The target is a rhodanese domain-containing protein from Lachnospiraceae, possibly just one domain of it.

Target sequence: MIKMNIEYISVKSLEEYINNVNAIIIDLRDYSEYKKGHVPNAVNIELENLSRYRRKLDKYKDIVLYCDRGSISLLASRELSKLGYHVINVAGGFHYYKGKISTTTNLLVD

Starting minibinder: DLLRFVFELMAELFRLVASADVSDEKAYRIAEYIVEQADRFLEENPDASEEEARRVAERIGRYVDRVIAQ

The predicted pose of the binder on its target:
Amino acid sequence: MIKMNIEYISVKSLEEYINNVNAIIIDLRDYSEYKKGHVPNAVNIELENLSRYRRKLDKYKDIVLYCDRGSISLLASRELSKLGYHVINVAGGFHYYKGKISTTTNLLVD
Amino acid sequence: DLLRFVFELMAELFRLVASADVSDEKAYRIAEYIVEQADRFLEENPDASEEEARRVAERIGRYVDRVIAQ
């Protein structure tokens, strides 16, 4: 039996996290897609690399994830939740996101 | 509008799968099914009512419940 701390929000509600200093927004898509446009302040980390960044994620209250349509971010959510993170997933992913777009590369810092 | 309503229904379905006591592989396959059904519904029924979308989501939810129980 698995108990997970995973929530889902709409793409509209995602905008409320863009400037939240206690949350990180992670774009799970390929870097090429991230460069073409992403949610402001989102950091690009592909699913297979999430564990490499664990230490840098520990300081955030909320880990907000999105991918293109939602399937990959569900997998990421289960992985991070098993590690104890509070995970917030974006239903519909970036494909249906209509909010503000950034092309600035954001780096995860200590 | 119809698109926003469908994504709220998808969120409900994803919540069911995300917390399910199943393998990650099985959870992913169910999530892919939900995405495929939602995409197909929107493509085939661009003018559907919210009632029609709800009925389809309920059918998908029953399927998801059965697969999780296997």

All structures and binding effects here are computed predictions, not experimental findings.

The first variant is L3E, in the binder's first helix, where the leucine rests against the target's Y96. Predicted affinity increases relative to the starting design. The glutamate keeps the Y96 contact and adds a salt bridge to the target's K98. It probably suits this spot because its methylenes can lie against the ring while its charged tip reaches the lysine. L3E becomes the running best.

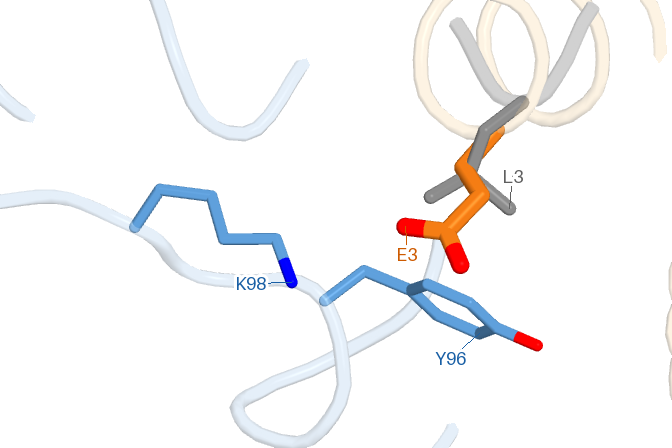
L3E beside the target's Y96 and K98, with the old side chain in gray, the new one in orange and target residues in blue. Each close-up shows one of several predicted models, with close polar atoms joined by dashes; the text counts only contacts that most of the models share.

Next is F7L+S19E+A27L. In the first helix, F7 touches the target's A91, G92 and Y96, and S19 only grazes its M4 and R78. In the second, A27 meets the target's R78. The model expects binding to rise. L7 lies against the target's K12 and Y96, E19 makes a backbone-to-backbone hydrogen bond with its I2, and L27 reaches its L74 and L75 as well as R78. Better coverage of those two leucines is a plausible gain, though the credit can't be divided. All three substitutions carry forward.

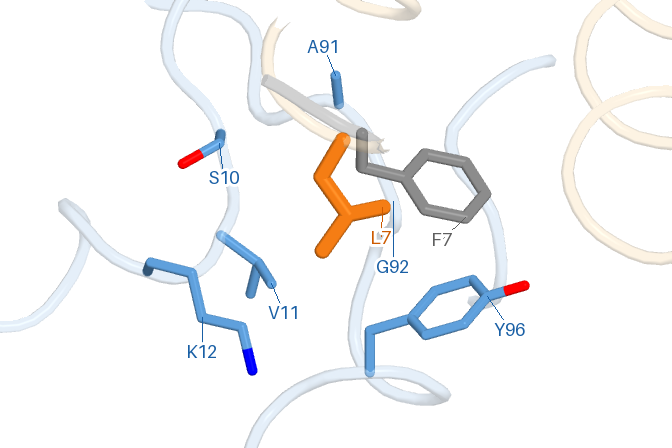
F7L with the target's K12, A91, G92 and Y96 among the residues around it.

E19L then replaces the glutamate whose backbone bonds to the target's I2. When this is modeled, the complex is destabilized. The leucine only brushes the target's M4, and the bond is gone. Since that bond uses main-chain atoms, the side chain likely acts indirectly, perhaps by influencing how the target's N-terminal loop settles. E19 stays.

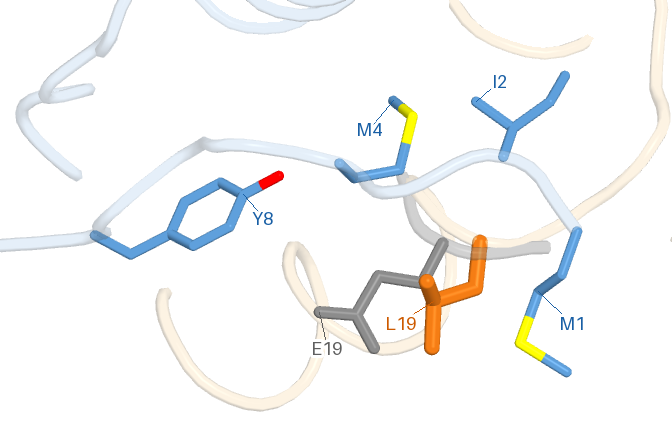
E19L near the target's M1, I2, M4 and Y8.

In M10R+V22I, the first-helix methionine contacts the target's A91, and the loop valine hydrogen-bonds through its backbone to the target's R78. Predicted affinity increases over the running best. R10 hydrogen-bonds to the backbone of the target's R69, while I22 keeps the R78 bond. The binder's L7, E19 and D39 also pick up contacts with the target's G92, I2 and Y96, respectively. A long donor reaching a backbone carbonyl could explain the gain, but R10 isn't tested alone. Both substitutions are kept.

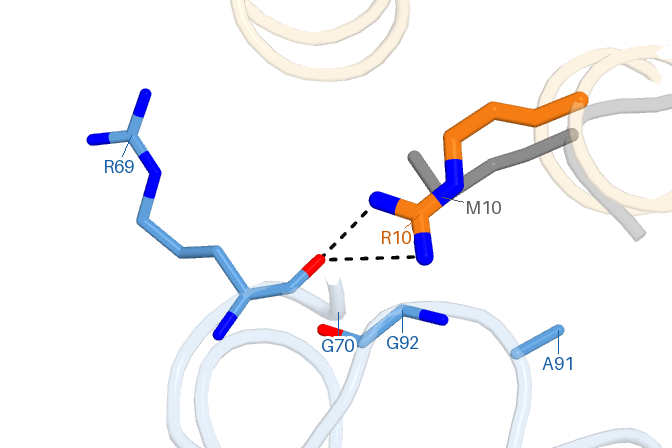
M10R with the target's R69, G70, A91 and G92.

E3D+F14M alters two first-helix positions: E3, which engages the target's Y96 and K98, and F14, which spans its Y8, G70 and L74. The model expects binding to fall. D3 has no lasting contact with the target, and M14 retains only L74. Aspartate is probably too short here, and a flexible methionine may cover less of the patch than a flat ring does. Either loss could be responsible, and neither substitution is kept.

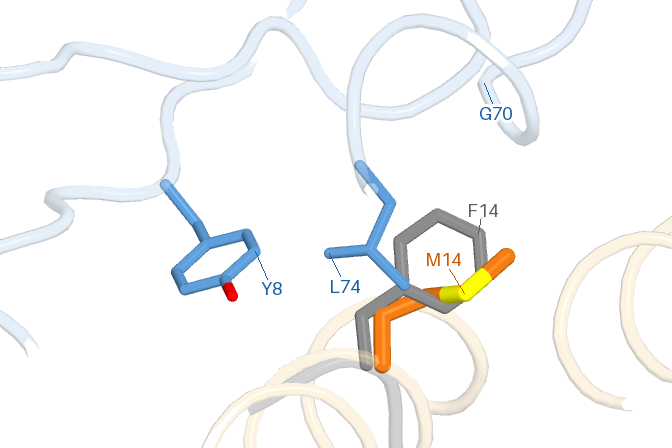
F14M facing the target's Y8, G70 and L74.

The following variant is R15K+S23E. R15, in the first helix, leans on the target's Y8, and S23, in the loop, has a backbone hydrogen bond to its R78. The modeled complex is essentially unaffected. K15 still lies against Y8, suggesting that either long side chain will serve. E23 makes only passing contact with R78, so an acid placed near an arginine doesn't guarantee a salt bridge. The running best is unchanged.

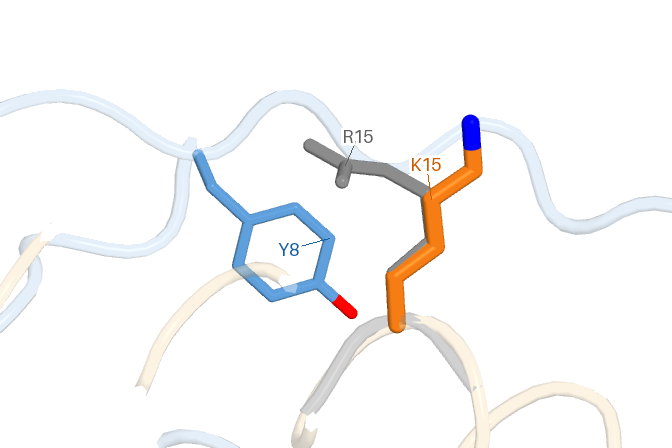
R15K alongside the target's Y8.

Y28L+V67E pairs a second-helix tyrosine that touches the target's S71 and I72 with a third-helix valine outside the interface. Affinity is predicted to increase. L28 touches the same target residues, E67 stays clear of the target, and the binder's V17 regains a contact with the target's L74. Leucine may fit this helical surface more easily, or glutamate may benefit the binder's own fold, but the contacts don't settle it. Both carry forward.

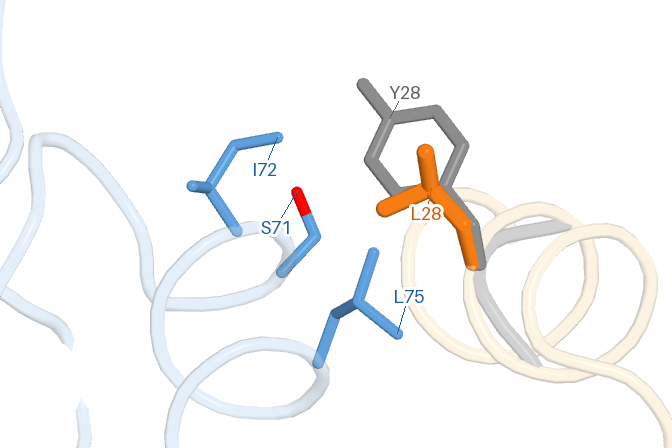
Y28L next to the target's S71, I72 and L75.

Then comes E19N+L27A+V35T. E19 lies along the target's M1 and I2, L27 covers its L74, L75 and R78, and V35, in the second helix, meets its R69 and S71. The model expects binding to fall. N19 shifts to the target's I6 and hydrogen-bonds to its backbone, T35 hydrogen-bonds to the target's S71, and A27 keeps only R78. The binder's L28 also loses the target's I72. My inference is that the new hydrogen bonds don't repay the lost nonpolar contact, though no single substitution can be blamed. The variant is dropped.

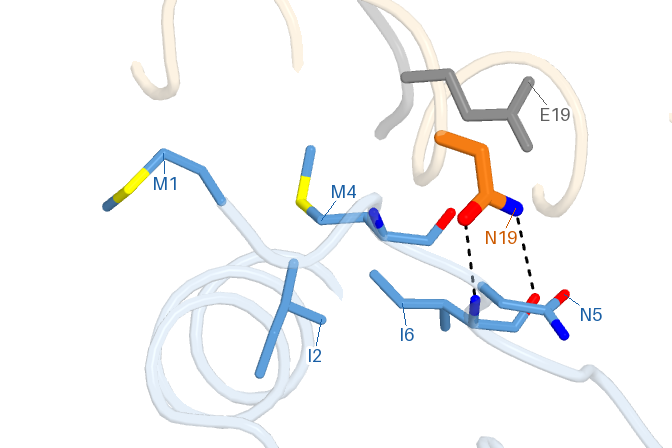
E19N near the target's M1, I2, M4, N5 and I6.

D24M+L27Y+L28W changes the start of the second helix. D24 touches the target's L75 and forms a salt bridge with its R78, despite sitting near its like-charged E79. L27 and L28 cover the target's helix from S71 to R78. When this is modeled, the complex is severely destabilized. The binder can no longer be placed reliably, so there are no new contacts to interpret. Two large rings may crowd the surface just as the salt bridge is removed. None of these substitutions is kept.

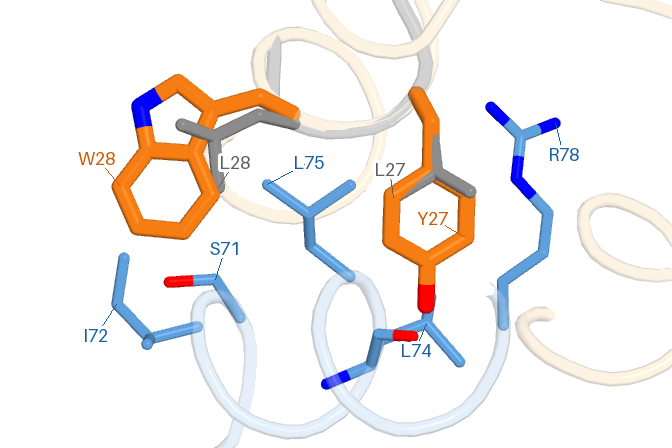
L27Y and L28W, laid onto the earlier design's pose, with the target's S71, I72, L74, L75 and R78.

N45H+Y63H involves a loop residue and a third-helix residue, neither in regular contact with the target. Predicted affinity is maintained. The histidines don't engage the target either, which probably explains the lack of effect. The running best stands.

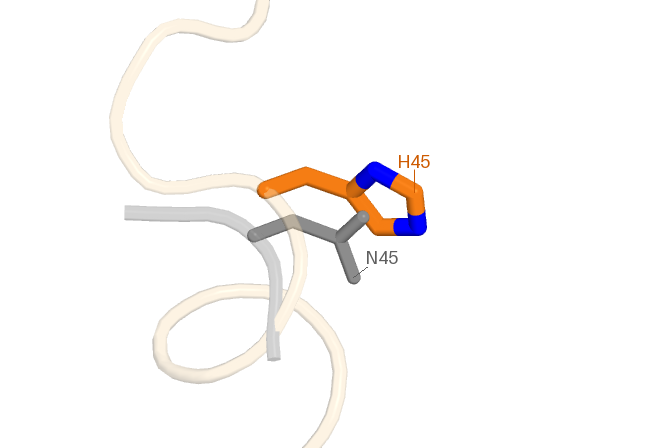
N45H, with no target residue close enough to be drawn.

In E19D+E43L, E19 again starts from its contacts with the target's M1 and I2, while E43, in the second helix, is off the interface. The model expects binding to hold. D19 trades those contacts for a hydrogen bond to the backbone of the target's M4, and L43 makes none. The target's N-terminal loop seems able to accommodate either acid in a different arrangement. With no clear gain, the variant isn't adopted.

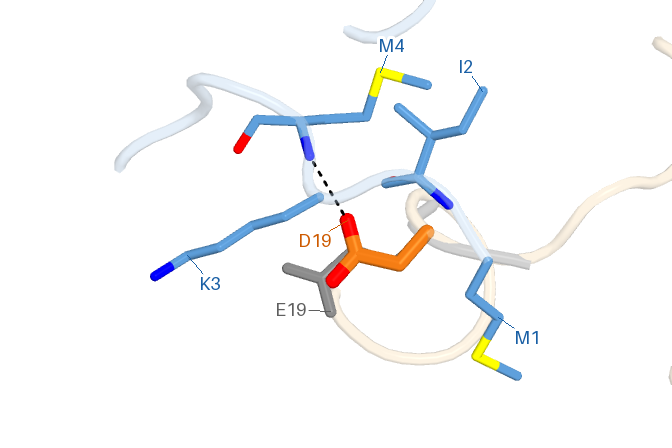
E19D beside the target's M1, I2, K3 and M4.

E3V+F14Y returns to the first helix. In the running best, E3 now shows only its contact with the target's Y96, and F14 spans the target's Y8, G70 and L74. The modeled complex is destabilized. V3 still touches Y96, while Y14 keeps the phenylalanine's partners and adds a hydrogen bond to the G70 backbone, so the contacts don't explain the decline. Burying a hydroxyl might cost more than its bond returns, or losing the charge near the target's K98 might matter. E3 and F14 remain.

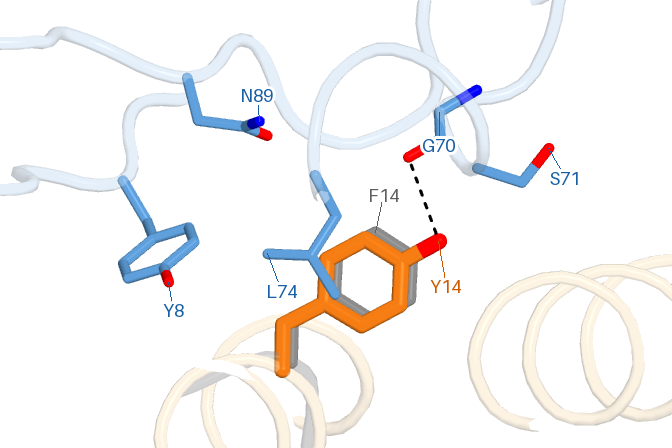
F14Y among the target's Y8, G70, S71, L74 and N89.

N45H is next tried alone, at the loop position that makes no regular target contact. Affinity is predicted to be maintained. The histidine again stays away from the target, and together with the earlier pair this suggests that Y63H also has little effect. N45 is retained.

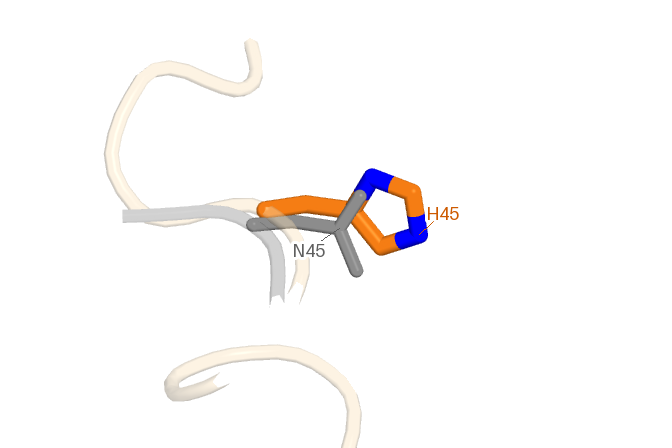
N45H on its own, with no target residue near enough to appear.

F14W+E19W+D21L replaces the ring on the target's Y8, G70 and L74, the glutamate on its M1 and I2, and a loop aspartate that just skims its I2. The model expects binding to fall sharply. W14 keeps G70 and L74 but loses Y8, as does the binder's A11. W19 touches the target's M4 without the backbone bond to I2, and L21 finds no stable partner. The added bulk may push the first helix away from Y8, although the individual effects can't be separated. The variant is discarded.

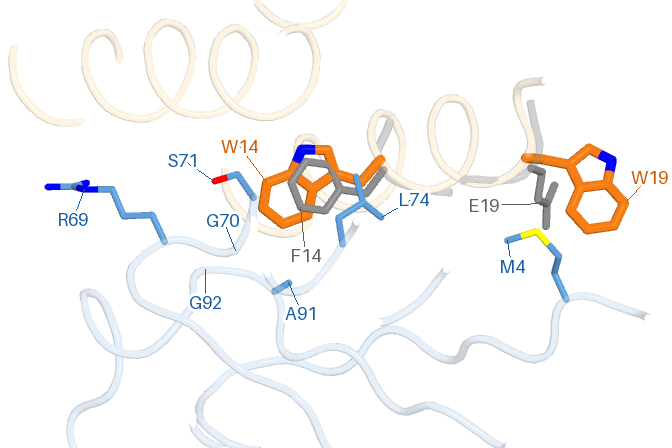
F14W and E19W with target residues including M4, R69, G70 and L74.

F14N+L42H changes the same phenylalanine, along with a second-helix leucine that rests on the target's Y96. When this is modeled, the complex is destabilized. N14 still reaches the target's Y8 and L74 but loses G70, and H42 hardly meets Y96. Both positions become more polar against largely nonpolar partners, which likely gives up hydrophobic burial. Neither substitution carries forward.

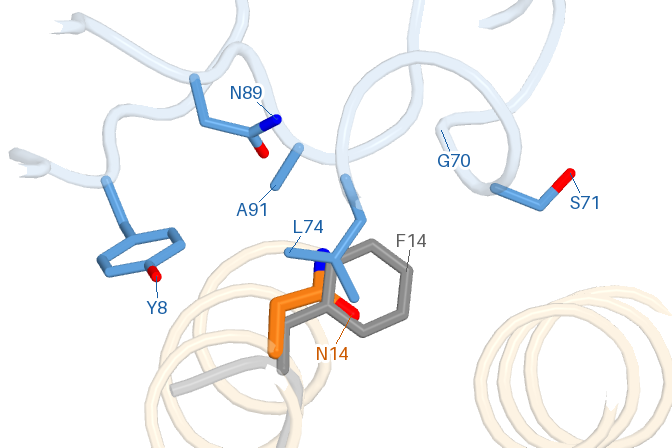
F14N with the target's Y8, G70, L74 and neighboring residues.

In S23W+L27Q+D39L, S23 has its backbone bond to the target's R78, and L27 covers the target's L74, L75 and R78. D39, in the second helix, forms a salt bridge with the target's R69 and a hydrogen bond with its Y96. Predicted affinity decreases steeply, and the model finds no dependable binding arrangement. Leucine can't reproduce the aspartate's polar bonds, glutamine is a poorer partner for leucines, and tryptophan may disturb the loop. Any of these could contribute, and the running best stays.

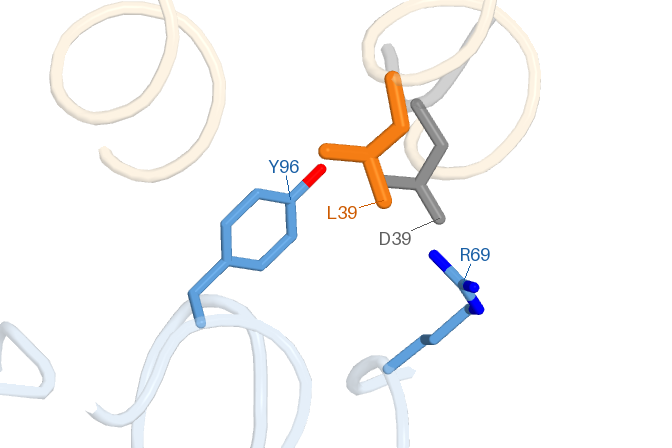
D39L, laid onto the earlier design's pose, with the target's R69 and Y96.

A11S+L27V changes a first-helix alanine that touches the target's Y8, plus the leucine over its L74, L75 and R78. The model expects binding to hold. S11 keeps Y8, V27 keeps L75 and R78 but loses L74, and the binder's A18 gains a backbone hydrogen bond to R78. A somewhat smaller aliphatic residue appears tolerable at 27, at least in this combination. The variant isn't adopted.

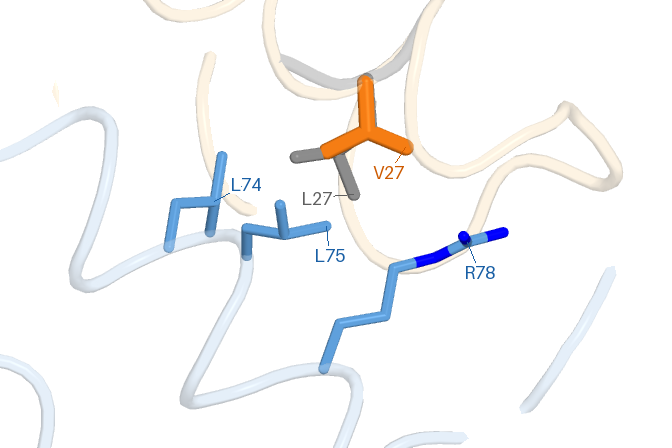
L27V against the target's L74, L75 and R78.

The best design overall carries L3E+F7L+M10R+S19E+V22I+A27L+Y28L+V67E. It is predicted to bind far better than the start, with a confidently modeled interface.

Final sequence: DLERFVLELRAELFRLVAEADISDEKLLRIAEYIVEQADRFLEENPDASEEEARRVAERIGRYVDREIAQ

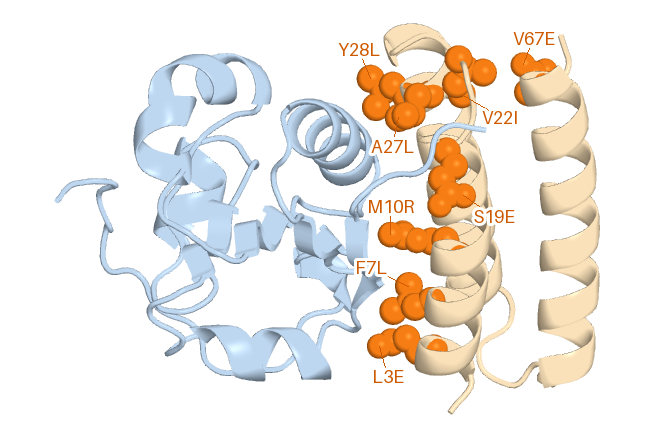
The whole final complex, with the target in pale blue, the binder in pale orange and side chains that differ from the start as orange spheres.

For this target, the predictions favor a nonpolar center with well-placed polar groups around it. Binder position 14 does best as phenylalanine across the target's Y8, G70 and L74, since every variant replacing it fares worse, though always with other substitutions present. Medium aliphatic side chains suit binder positions 27 and 28 along the target's S71 to R78 helix, as do leucines at 7 and 42 against its Y96. The target's Y8 is also flanked by a small residue at binder position 11 and arginine or lysine at 15.

The favored polar groups are the binder's E3 near the target's Y96 and K98, R10 reaching the target's R69 backbone, and an acid at 19 beside the target's N-terminus. The binder's D24 and D39 pair with the target's R78 and R69, and the backbone of the binder's 20 to 23 loop also holds R78. Of the favorable substitutions, only L3E is tested alone.

The predictions argue against leucine at 19 and, less directly, against shortening E3, putting bulky rings at 19, 27 or 28, or removing either salt-bridging aspartate. An extra hydrogen bond is not, by itself, a sign of better predicted binding.